Student: The target is an oxidoreductase molybdopterin-binding domain-containing protein.

Target sequence: MTAPPSLTQPIELVTDGSTTLGASTLASLPTRERTFEIVCASGDRYAAVWAGVPIVALLEHASVPPETTHLLVESDVGYRVCVPITRALEGLLAFARDGETLATLERFDTRFVGPEIGGPKAVKDVVRLETATLPPGVDPDSYEELWPEE

Starting minibinder sequence: QAERSRRRRSRERLLRLLRRLADQLEEEAEEMRREGRGDRREAEELREMVERIEEMIARLENDERPP

Predicted starting complex, target first:
Amino acid sequence: MTAPPSLTQPIELVTDGSTTLGASTLASLPTRERTFEIVCASGDRYAAVWAGVPIVALLEHASVPPETTHLLVESDVGYRVCVPITRALEGLLAFARDGETLATLERFDTRFVGPEIGGPKAVKDVVRLETATLPPGVDPDSYEELWPEE
Amino acid sequence: QAERSRRRRSRERLLRLLRRLADQLEEEAEEMRREGRGDRREAEELREMVERIEEMIARLENDERPP
Repeated sequence: MTAPPSLTQPIELVTDGSTTLGASTLASLPTRERTFEIVCASGDRYAAVWAGVPIVALLEHASVPPETTHLLVESDVGYRVCVPITRALEGLLAFARDGETLATLERFDTRFVGPEIGGPKAVKDVVRLETATLPPGVDPDSYEELWPEE
Repeated sequence: QAERSRRRRSRERLLRLLRRLADQLEEEAEEMRREGRGDRREAEELREMVERIEEMIARLENDERPP
């Protein structure tokens, strides 16, 4: 059903070290289909069947630090969000929607999606996934980059 | 082989992460109950998340089981 992933550029998965995820590597990892609803910043909602590599499979692939608290997800233009690891673990690095690759349907190759991941946090064209252990009391927003220009 | 050992270590690290998260969330849900803070839905959501994490653990342990 799902076409193989198509990537304009590889994705760096950064844990204790760095692992490069190319299209062939993603194709070798488990693929899951899950229905997730995206809640846009406007409040509009839409649901779709997303196919991709579960975040948990990526973390297994690259030896996640056990004390990880958050996942940093960064786009090809430097937009970066910080998501609690409990929420990220239920998500996908998606490369297809409703049976067709995102590269065919959209102007982006991938999207981070999952339950309770709002539209602004559902980063498109992911190029970096980085595990983080935030100290207690630190505001996760301080790790984000929402205006990546300049 | 070195590669098989690395994959086993990576899986064990992920299991440690998941177990820590489940313990933390379960403790948080218990604290909400004892102190009466938060509404009933919030505590239930934490427990549902724990259940999903425990399912992840079970899948990883079953895949990892030696012959």

Tutor: All the structures and binding effects we discuss are computed predictions, not measurements.

Student: What does Leu21→Val/Met49→Gln do to the binder?

Tutor: It is predicted to be beneficial and becomes the incumbent. In helix 1, Leu21 lies against target Ile85 and Thr86, whereas the shorter Val meets Thr86 and Leu89. In helix 2, Met49 simply rests on Thr86, but Gln hydrogen-bonds to that residue's backbone and to target Glu90. An amide plausibly suits this polar spot, though either substitution could be responsible.

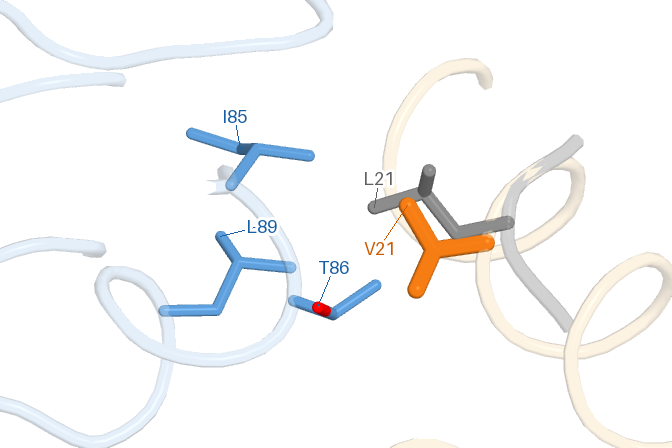
Leu21→Val beside target Ile85, Thr86 and Leu89, with the old side chain gray, the new one orange and target residues blue. Dashes in these pictures mark polar contacts in a single prediction; a bond that most other predictions lack is treated as absent in the text.

Student: And Ser10→Ala/Glu51→Gly/Ile53→Phe on top of that?

Tutor: This variant scores above the incumbent and replaces it. Ile53 has no lasting contact, while the larger Phe reaches target Thr86, Leu89 and Glu90, probably covering exposed nonpolar surface. Ala10 stays against target Glu60 and Ser63, minus the serine's hydrogen bond, and position 51 remains off the interface. Phe53 is the likeliest contributor, but it is not tested alone.

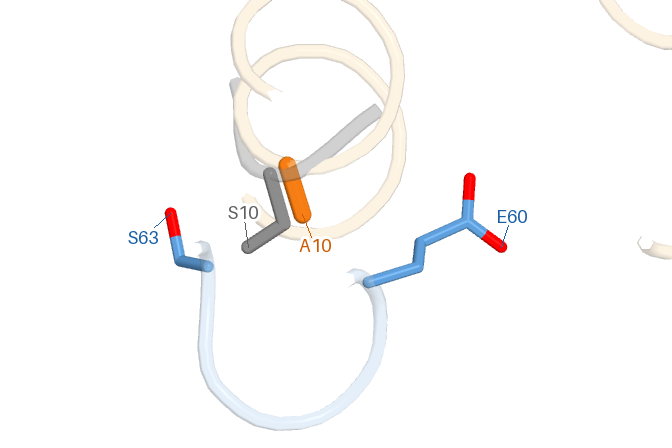
Ser10→Ala with target Glu60 and Ser63.

Student: How does Arg52→Ala/Asp63→Arg fare?

Tutor: It ranks lower. Ala52 gives up the arginine's salt bridge to target Glu90. In the binder's tail, Arg63 forms a bridge to target Glu60 that Asp lacks, but binder Ala10 and Arg11 stop nestling against that glutamate. The new charge pair apparently fails to repay these losses.

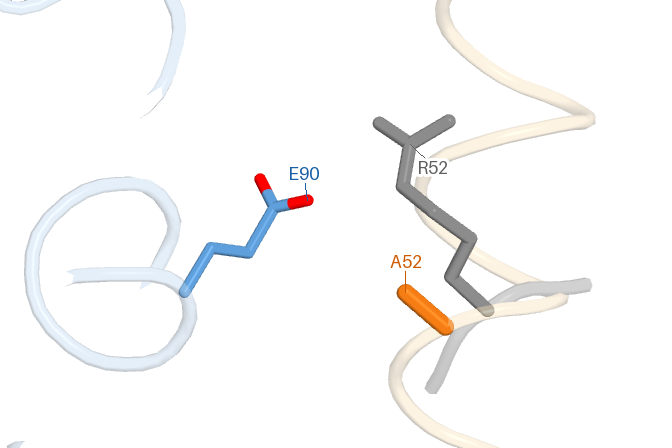
Arg52→Ala with target Glu90.

Student: What about Ala10→Asn/Arg11→Ala/Glu35→Gln?

Tutor: The prediction is that it is harmful. Ala11 cannot reproduce the arginine's packing and salt bridge with target Glu60, and Asn10 trades Glu60 for target Ala62. Position 35 makes no stable contact either way. Binder Arg59 picks up a bridge to Glu60, seemingly an inadequate replacement.

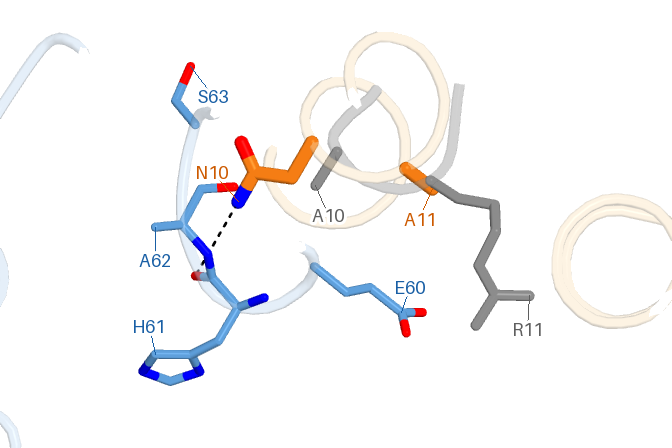
Ala10→Asn/Arg11→Ala near target Glu60, His61, Ala62 and Ser63.

Student: Suppose the pair is Arg11→Ala/Glu48→Arg?

Tutor: That also underperforms in silico. Neither residue at 48 engages the target, so suspicion falls on losing Arg11's hold on target Glu60. Binder Arg52 also ends up near target Arg34, however, and those like charges may add a penalty.

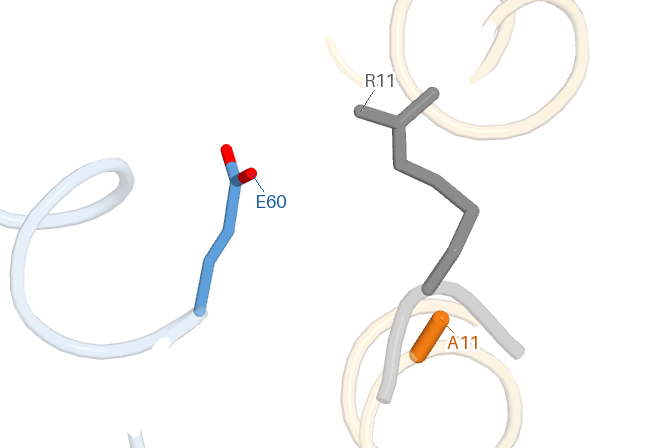
Arg11→Ala with target Glu60.

Student: What happens with Ala2→Thr/Glu64→Ile?

Tutor: It scores below the incumbent. These positions, near opposite ends of the binder, have no persistent target contact before or after. Elsewhere, binder Glu45 approaches the like-charged target Glu116 and some contacts slip, but nothing at the substituted sites explains the result.

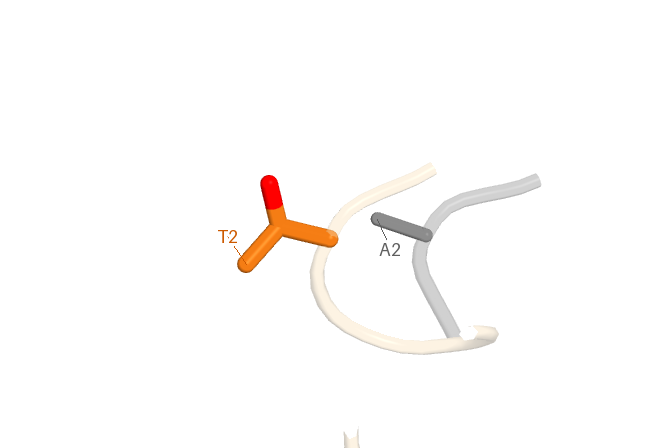
Ala2→Thr, with no target residue near enough to draw.

Student: And Leu17→Tyr/Arg65→His/Pro67→His?

Tutor: It is predicted to be strongly deleterious. Leu17 sits among target Val64, Pro66, Thr68, Ile85 and Leu89. Tyr adds a hydrogen bond to the Thr68 backbone but loses Leu89, and the binder shifts, suggesting the ring fits poorly. In the tail, His65 drops the arginine's contacts with target Ser28 and Pro30, and His67 loses the proline's faint contacts, so the blame may be shared.

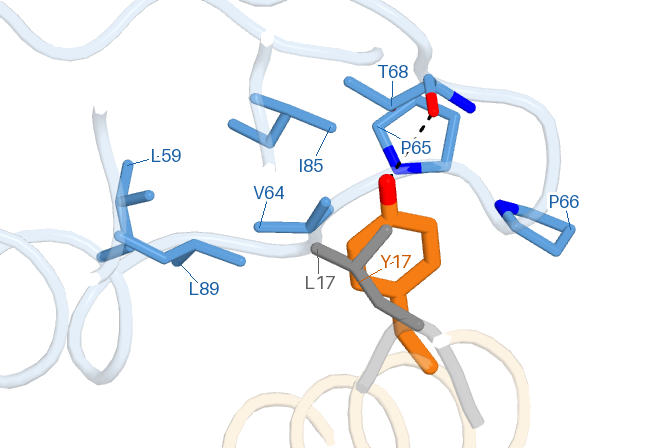
Leu17→Tyr among target Leu59, Val64, Pro65, Pro66, Thr68, Ile85 and Leu89.

Student: What is the effect of Glu28→Arg/Glu35→Gln/Glu45→Asp?

Tutor: The set is predicted to be neutral, so the incumbent stays. None of these helical positions holds on to the target in either form, which probably explains why even a charge reversal is tolerated.

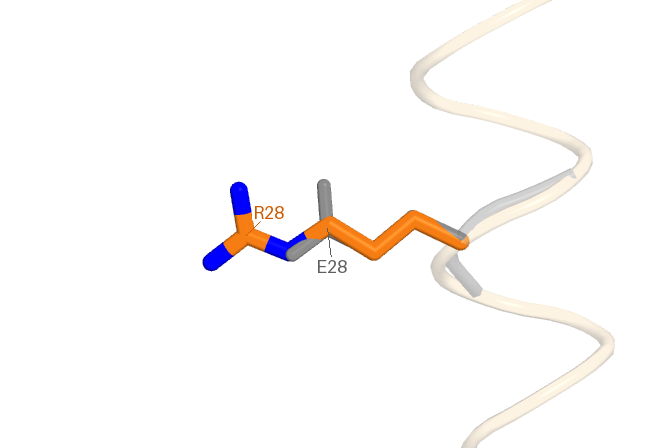
Glu28→Arg, with no target residue within drawing range.

Student: How about Gln49→Asp/Phe53→Met?

Tutor: This one ranks lower. Asp49 gains a salt bridge to target Arg87, but sacrifices the glutamine's hydrogen bonds and puts negative charge beside target Glu90. Met53 keeps Leu89 and Glu90 on the target but misses Thr86. Repulsion and reduced coverage could both matter.

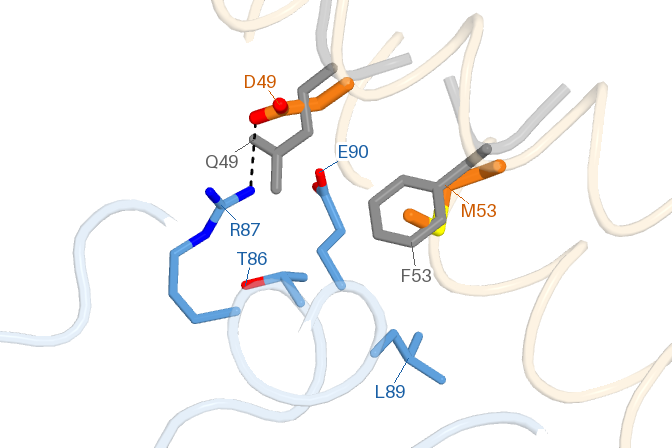
Gln49→Asp/Phe53→Met with target Thr86, Arg87, Leu89 and Glu90.

Student: Where does Ala10→Asn/Arg11→Ser/Glu55→Gln land?

Tutor: It scores below the incumbent. Asn10 leaves target Glu60 and hydrogen-bonds to the backbone of target Ala62, while Ser11, short and uncharged, only grazes Glu60. Position 55 stays clear of the target. Binder Arg59 again bridges to Glu60 without rescuing the variant, hinting that it matters which arginine supplies the charge.

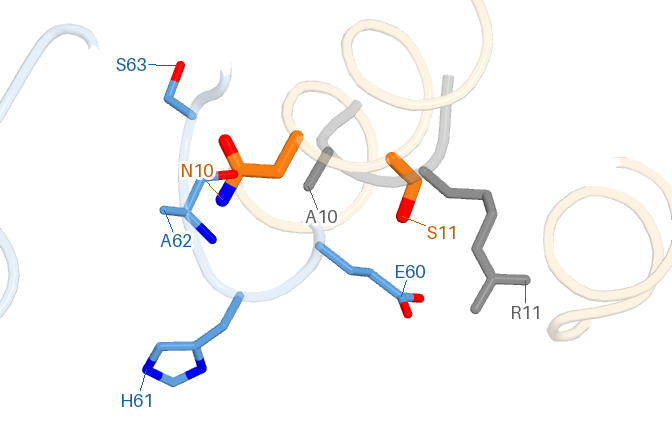
Ala10→Asn/Arg11→Ser beside target Glu60, His61, Ala62 and Ser63.

Student: What comes of Leu14→Lys/Arg16→Lys/Leu25→Lys?

Tutor: It underperforms badly in silico. Lys14 keeps the leucine's contact with target Glu60 but loses Val64, and Lys25 largely leaves target Thr86. Lys16 rests on target Pro66 just as Arg does. Binder Arg11's salt bridge disappears too. Putting charges where leucines pack is the probable cost, since charged groups resist leaving water.

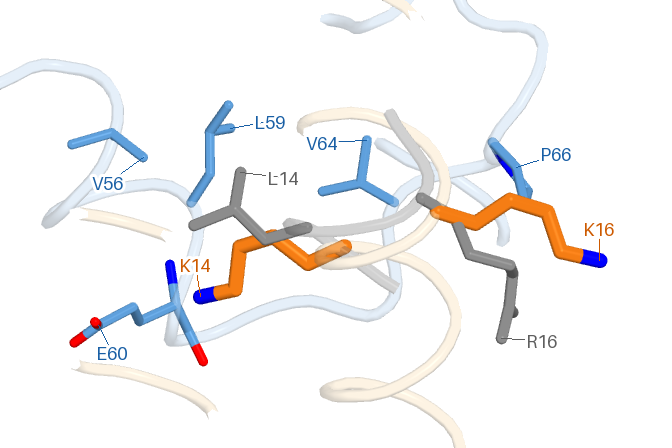
Leu14→Lys/Arg16→Lys near target Val56, Leu59, Glu60, Val64 and Pro66.

Student: And Leu25→Gln/Gln49→Ile?

Tutor: That pair is predicted to be deleterious. Gln25 still meets target Thr86, as Leu does. Ile49, however, has no polar group to bond with the Thr86 backbone or Glu90, and only brushes target Arg87 and Glu90. This supports a role for the Gln49 amide, although position 25 may contribute.

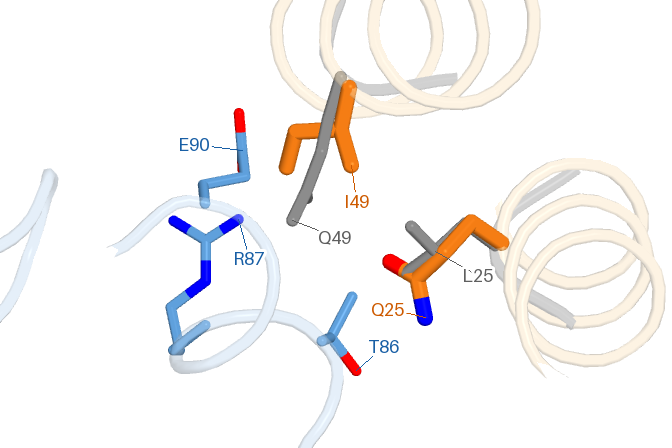
Leu25→Gln/Gln49→Ile with target Thr86, Arg87 and Glu90.

Student: What does Arg16→Leu/Arg65→Lys do?

Tutor: It is predicted to be harmless, though no improvement, and the incumbent stands. Leu16 takes over the arginine's packing against target Pro66, which seems to need no charge. Lys65 stays on target Pro30 without the hydrogen bond to the Ser28 backbone, so that bond looks dispensable.

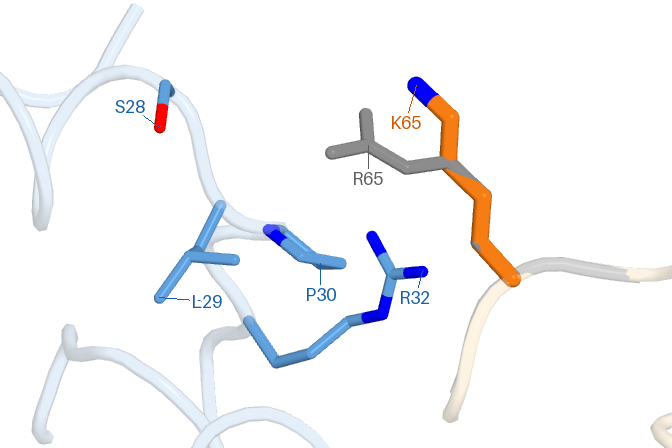
Arg65→Lys by target Ser28, Leu29, Pro30 and Arg32.

Student: How does Arg4→Tyr/Arg11→Ser/Pro66→Asp compare?

Tutor: It ranks far lower. The binder's own Pro66 lies on target Val56 and Ala57, with its backbone hydrogen-bonded to target Arg32. Asp, a poor match for that nonpolar patch, keeps none of this. Ser11 loses target Glu60, and position 4 makes no stable contact either way. The drop exceeds that of the earlier Arg11 variants, suggesting that the proline helps secure the tail.

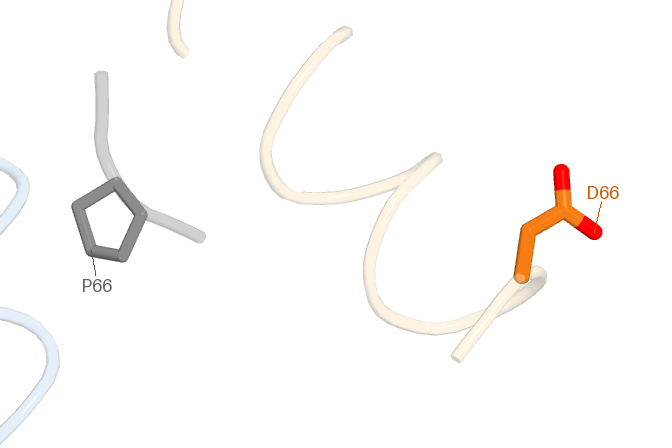
Binder Pro66→Asp, with the old binder laid onto the new pose and no target residue close enough to draw.

Student: What about Leu18→Gln/Phe53→Leu?

Tutor: The variant scores far below the incumbent. Leu18 and Phe53 both press on target Leu89, from different helices, and their replacements scarcely reach it. Leu53 also loses target Thr86 and Glu90. The binder shifts and its Arg11 parts from target Glu60, so packing around Leu89 may steady the whole interface.

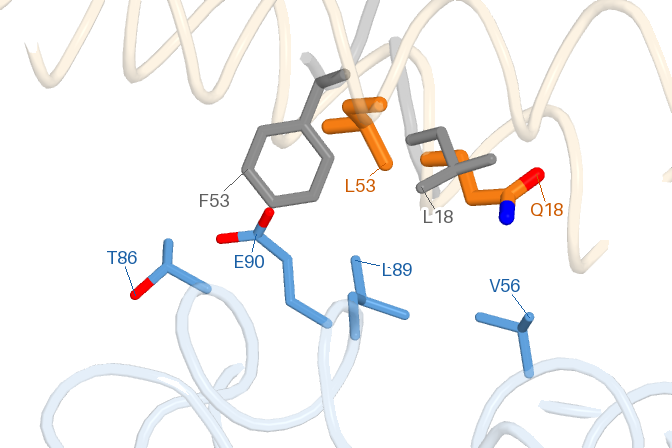
Leu18→Gln/Phe53→Leu with target Val56, Thr86, Leu89 and Glu90.

Student: And Ala10→Lys/Leu18→Tyr?

Tutor: It is predicted to be very harmful. Tyr18 retains target Leu89 and adds Val56, while Lys10 leaves target Glu60 for His61 and Ala62, hydrogen-bonding to the His61 backbone. Yet binder Arg11 loses its salt bridge, and Arg13 its bond to the target Val64 backbone. The bulkier side chains may nudge helix 1 out of place.

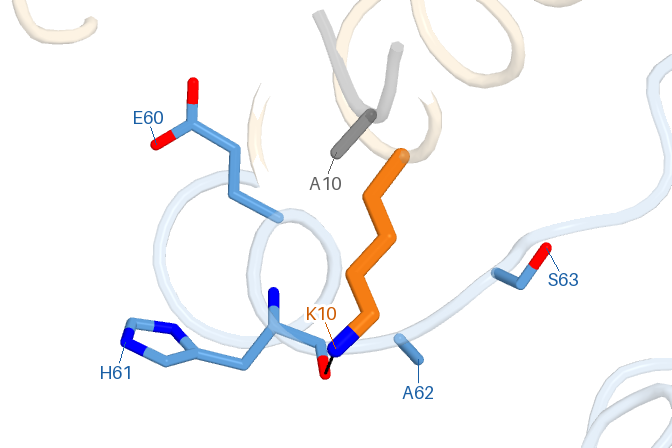
Ala10→Lys near target Glu60, His61, Ala62 and Ser63.

Student: What happens with Arg16→Gln/Leu17→Asn/Arg65→Leu?

Tutor: It ranks far lower, and the prediction finds no reliable binding arrangement, so the new contacts are unknown. Positions 16 and 65 have tolerated other substitutions, which points tentatively to Leu17. A small polar Asn would be ill suited to its mostly hydrophobic site by target Val64, Ile85 and Leu89.

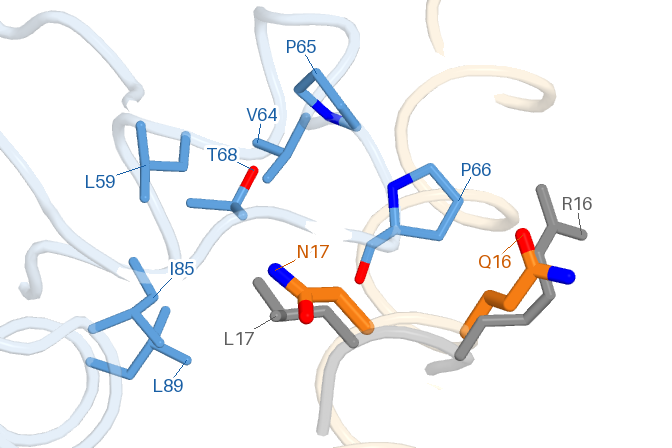
Arg16→Gln/Leu17→Asn with target Leu59, Val64, Pro65, Pro66, Thr68, Ile85 and Leu89.

Student: How does Arg13→Tyr/Leu18→Ala/Met56→Leu do?

Tutor: It underperforms by a wide margin in silico. Arg13 forms a salt bridge with target Asp16 and hydrogen-bonds to Ser63 and the Val64 backbone. Tyr lies against the same target loop without those bonds. Ala18 falls short of target Leu89, while Leu56 preserves the methionine's contact with target Val56. The losses at 13 and 18 are the likelier causes.

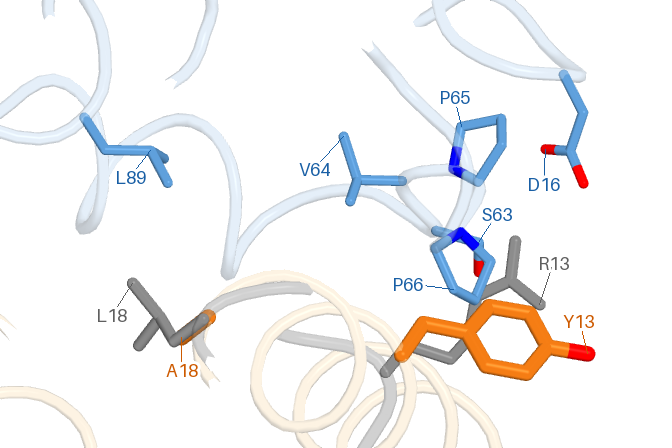
Arg13→Tyr/Leu18→Ala with target Asp16, Ser63, Val64, Pro65, Pro66 and Leu89.

Student: Which design comes out best overall?

Tutor: The one carrying Ser10→Ala/Leu21→Val/Met49→Gln/Glu51→Gly/Ile53→Phe. It ranks higher than the start, and its interface is predicted with confidence.

Its sequence is: QAERSRRRRARERLLRLLRRVADQLEEEAEEMRREGRGDRREAEELREQVGRFEEMIARLENDERPP

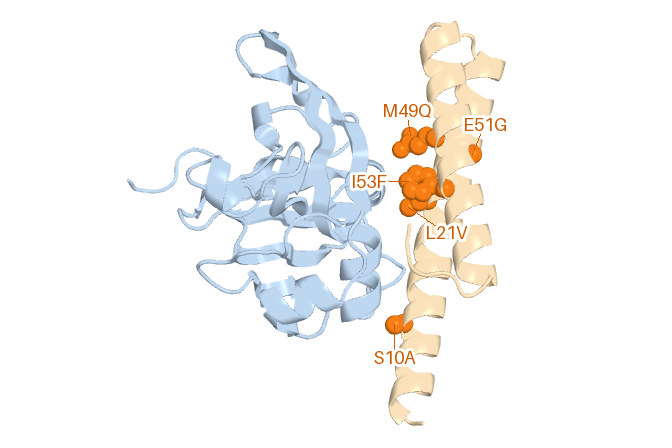
The whole final complex, with the target pale blue, the binder pale orange and side chains that differ from the start as orange spheres.

Student: So what does this target want from a binder?

Tutor: The predictions favor a close-fitting hydrophobic center with polar contacts around it, though grouped substitutions leave each position's share uncertain. The center uses binder Leu14, Leu17, Leu18, Val21 and Phe53 against the target surface around Val64, Ile85, Thr86 and Leu89. Leucine seems the right size at 17 and 18, and an aromatic ring is preferred at 53.

Around that center, they favor binder Arg11 facing target Glu60, with a small residue at 10, and Arg13 engaging target Asp16 and the Ser63–Val64 loop. Binder Arg20 bonds to the target backbone from Pro66 to Thr68, but is never varied. On helix 2, the amide of Gln49 and the charge of Arg52 suit target Glu90, while the binder's Pro66 rests on target Val56 and Ala57. Binder positions 16 and 65 allow some latitude, as do 28, 35 and 45.

The predictions argue against polar or charged groups in the center, extra bulk at 10, 17 or 18, an acid beside target Glu90, and trading an established salt bridge for a new one elsewhere.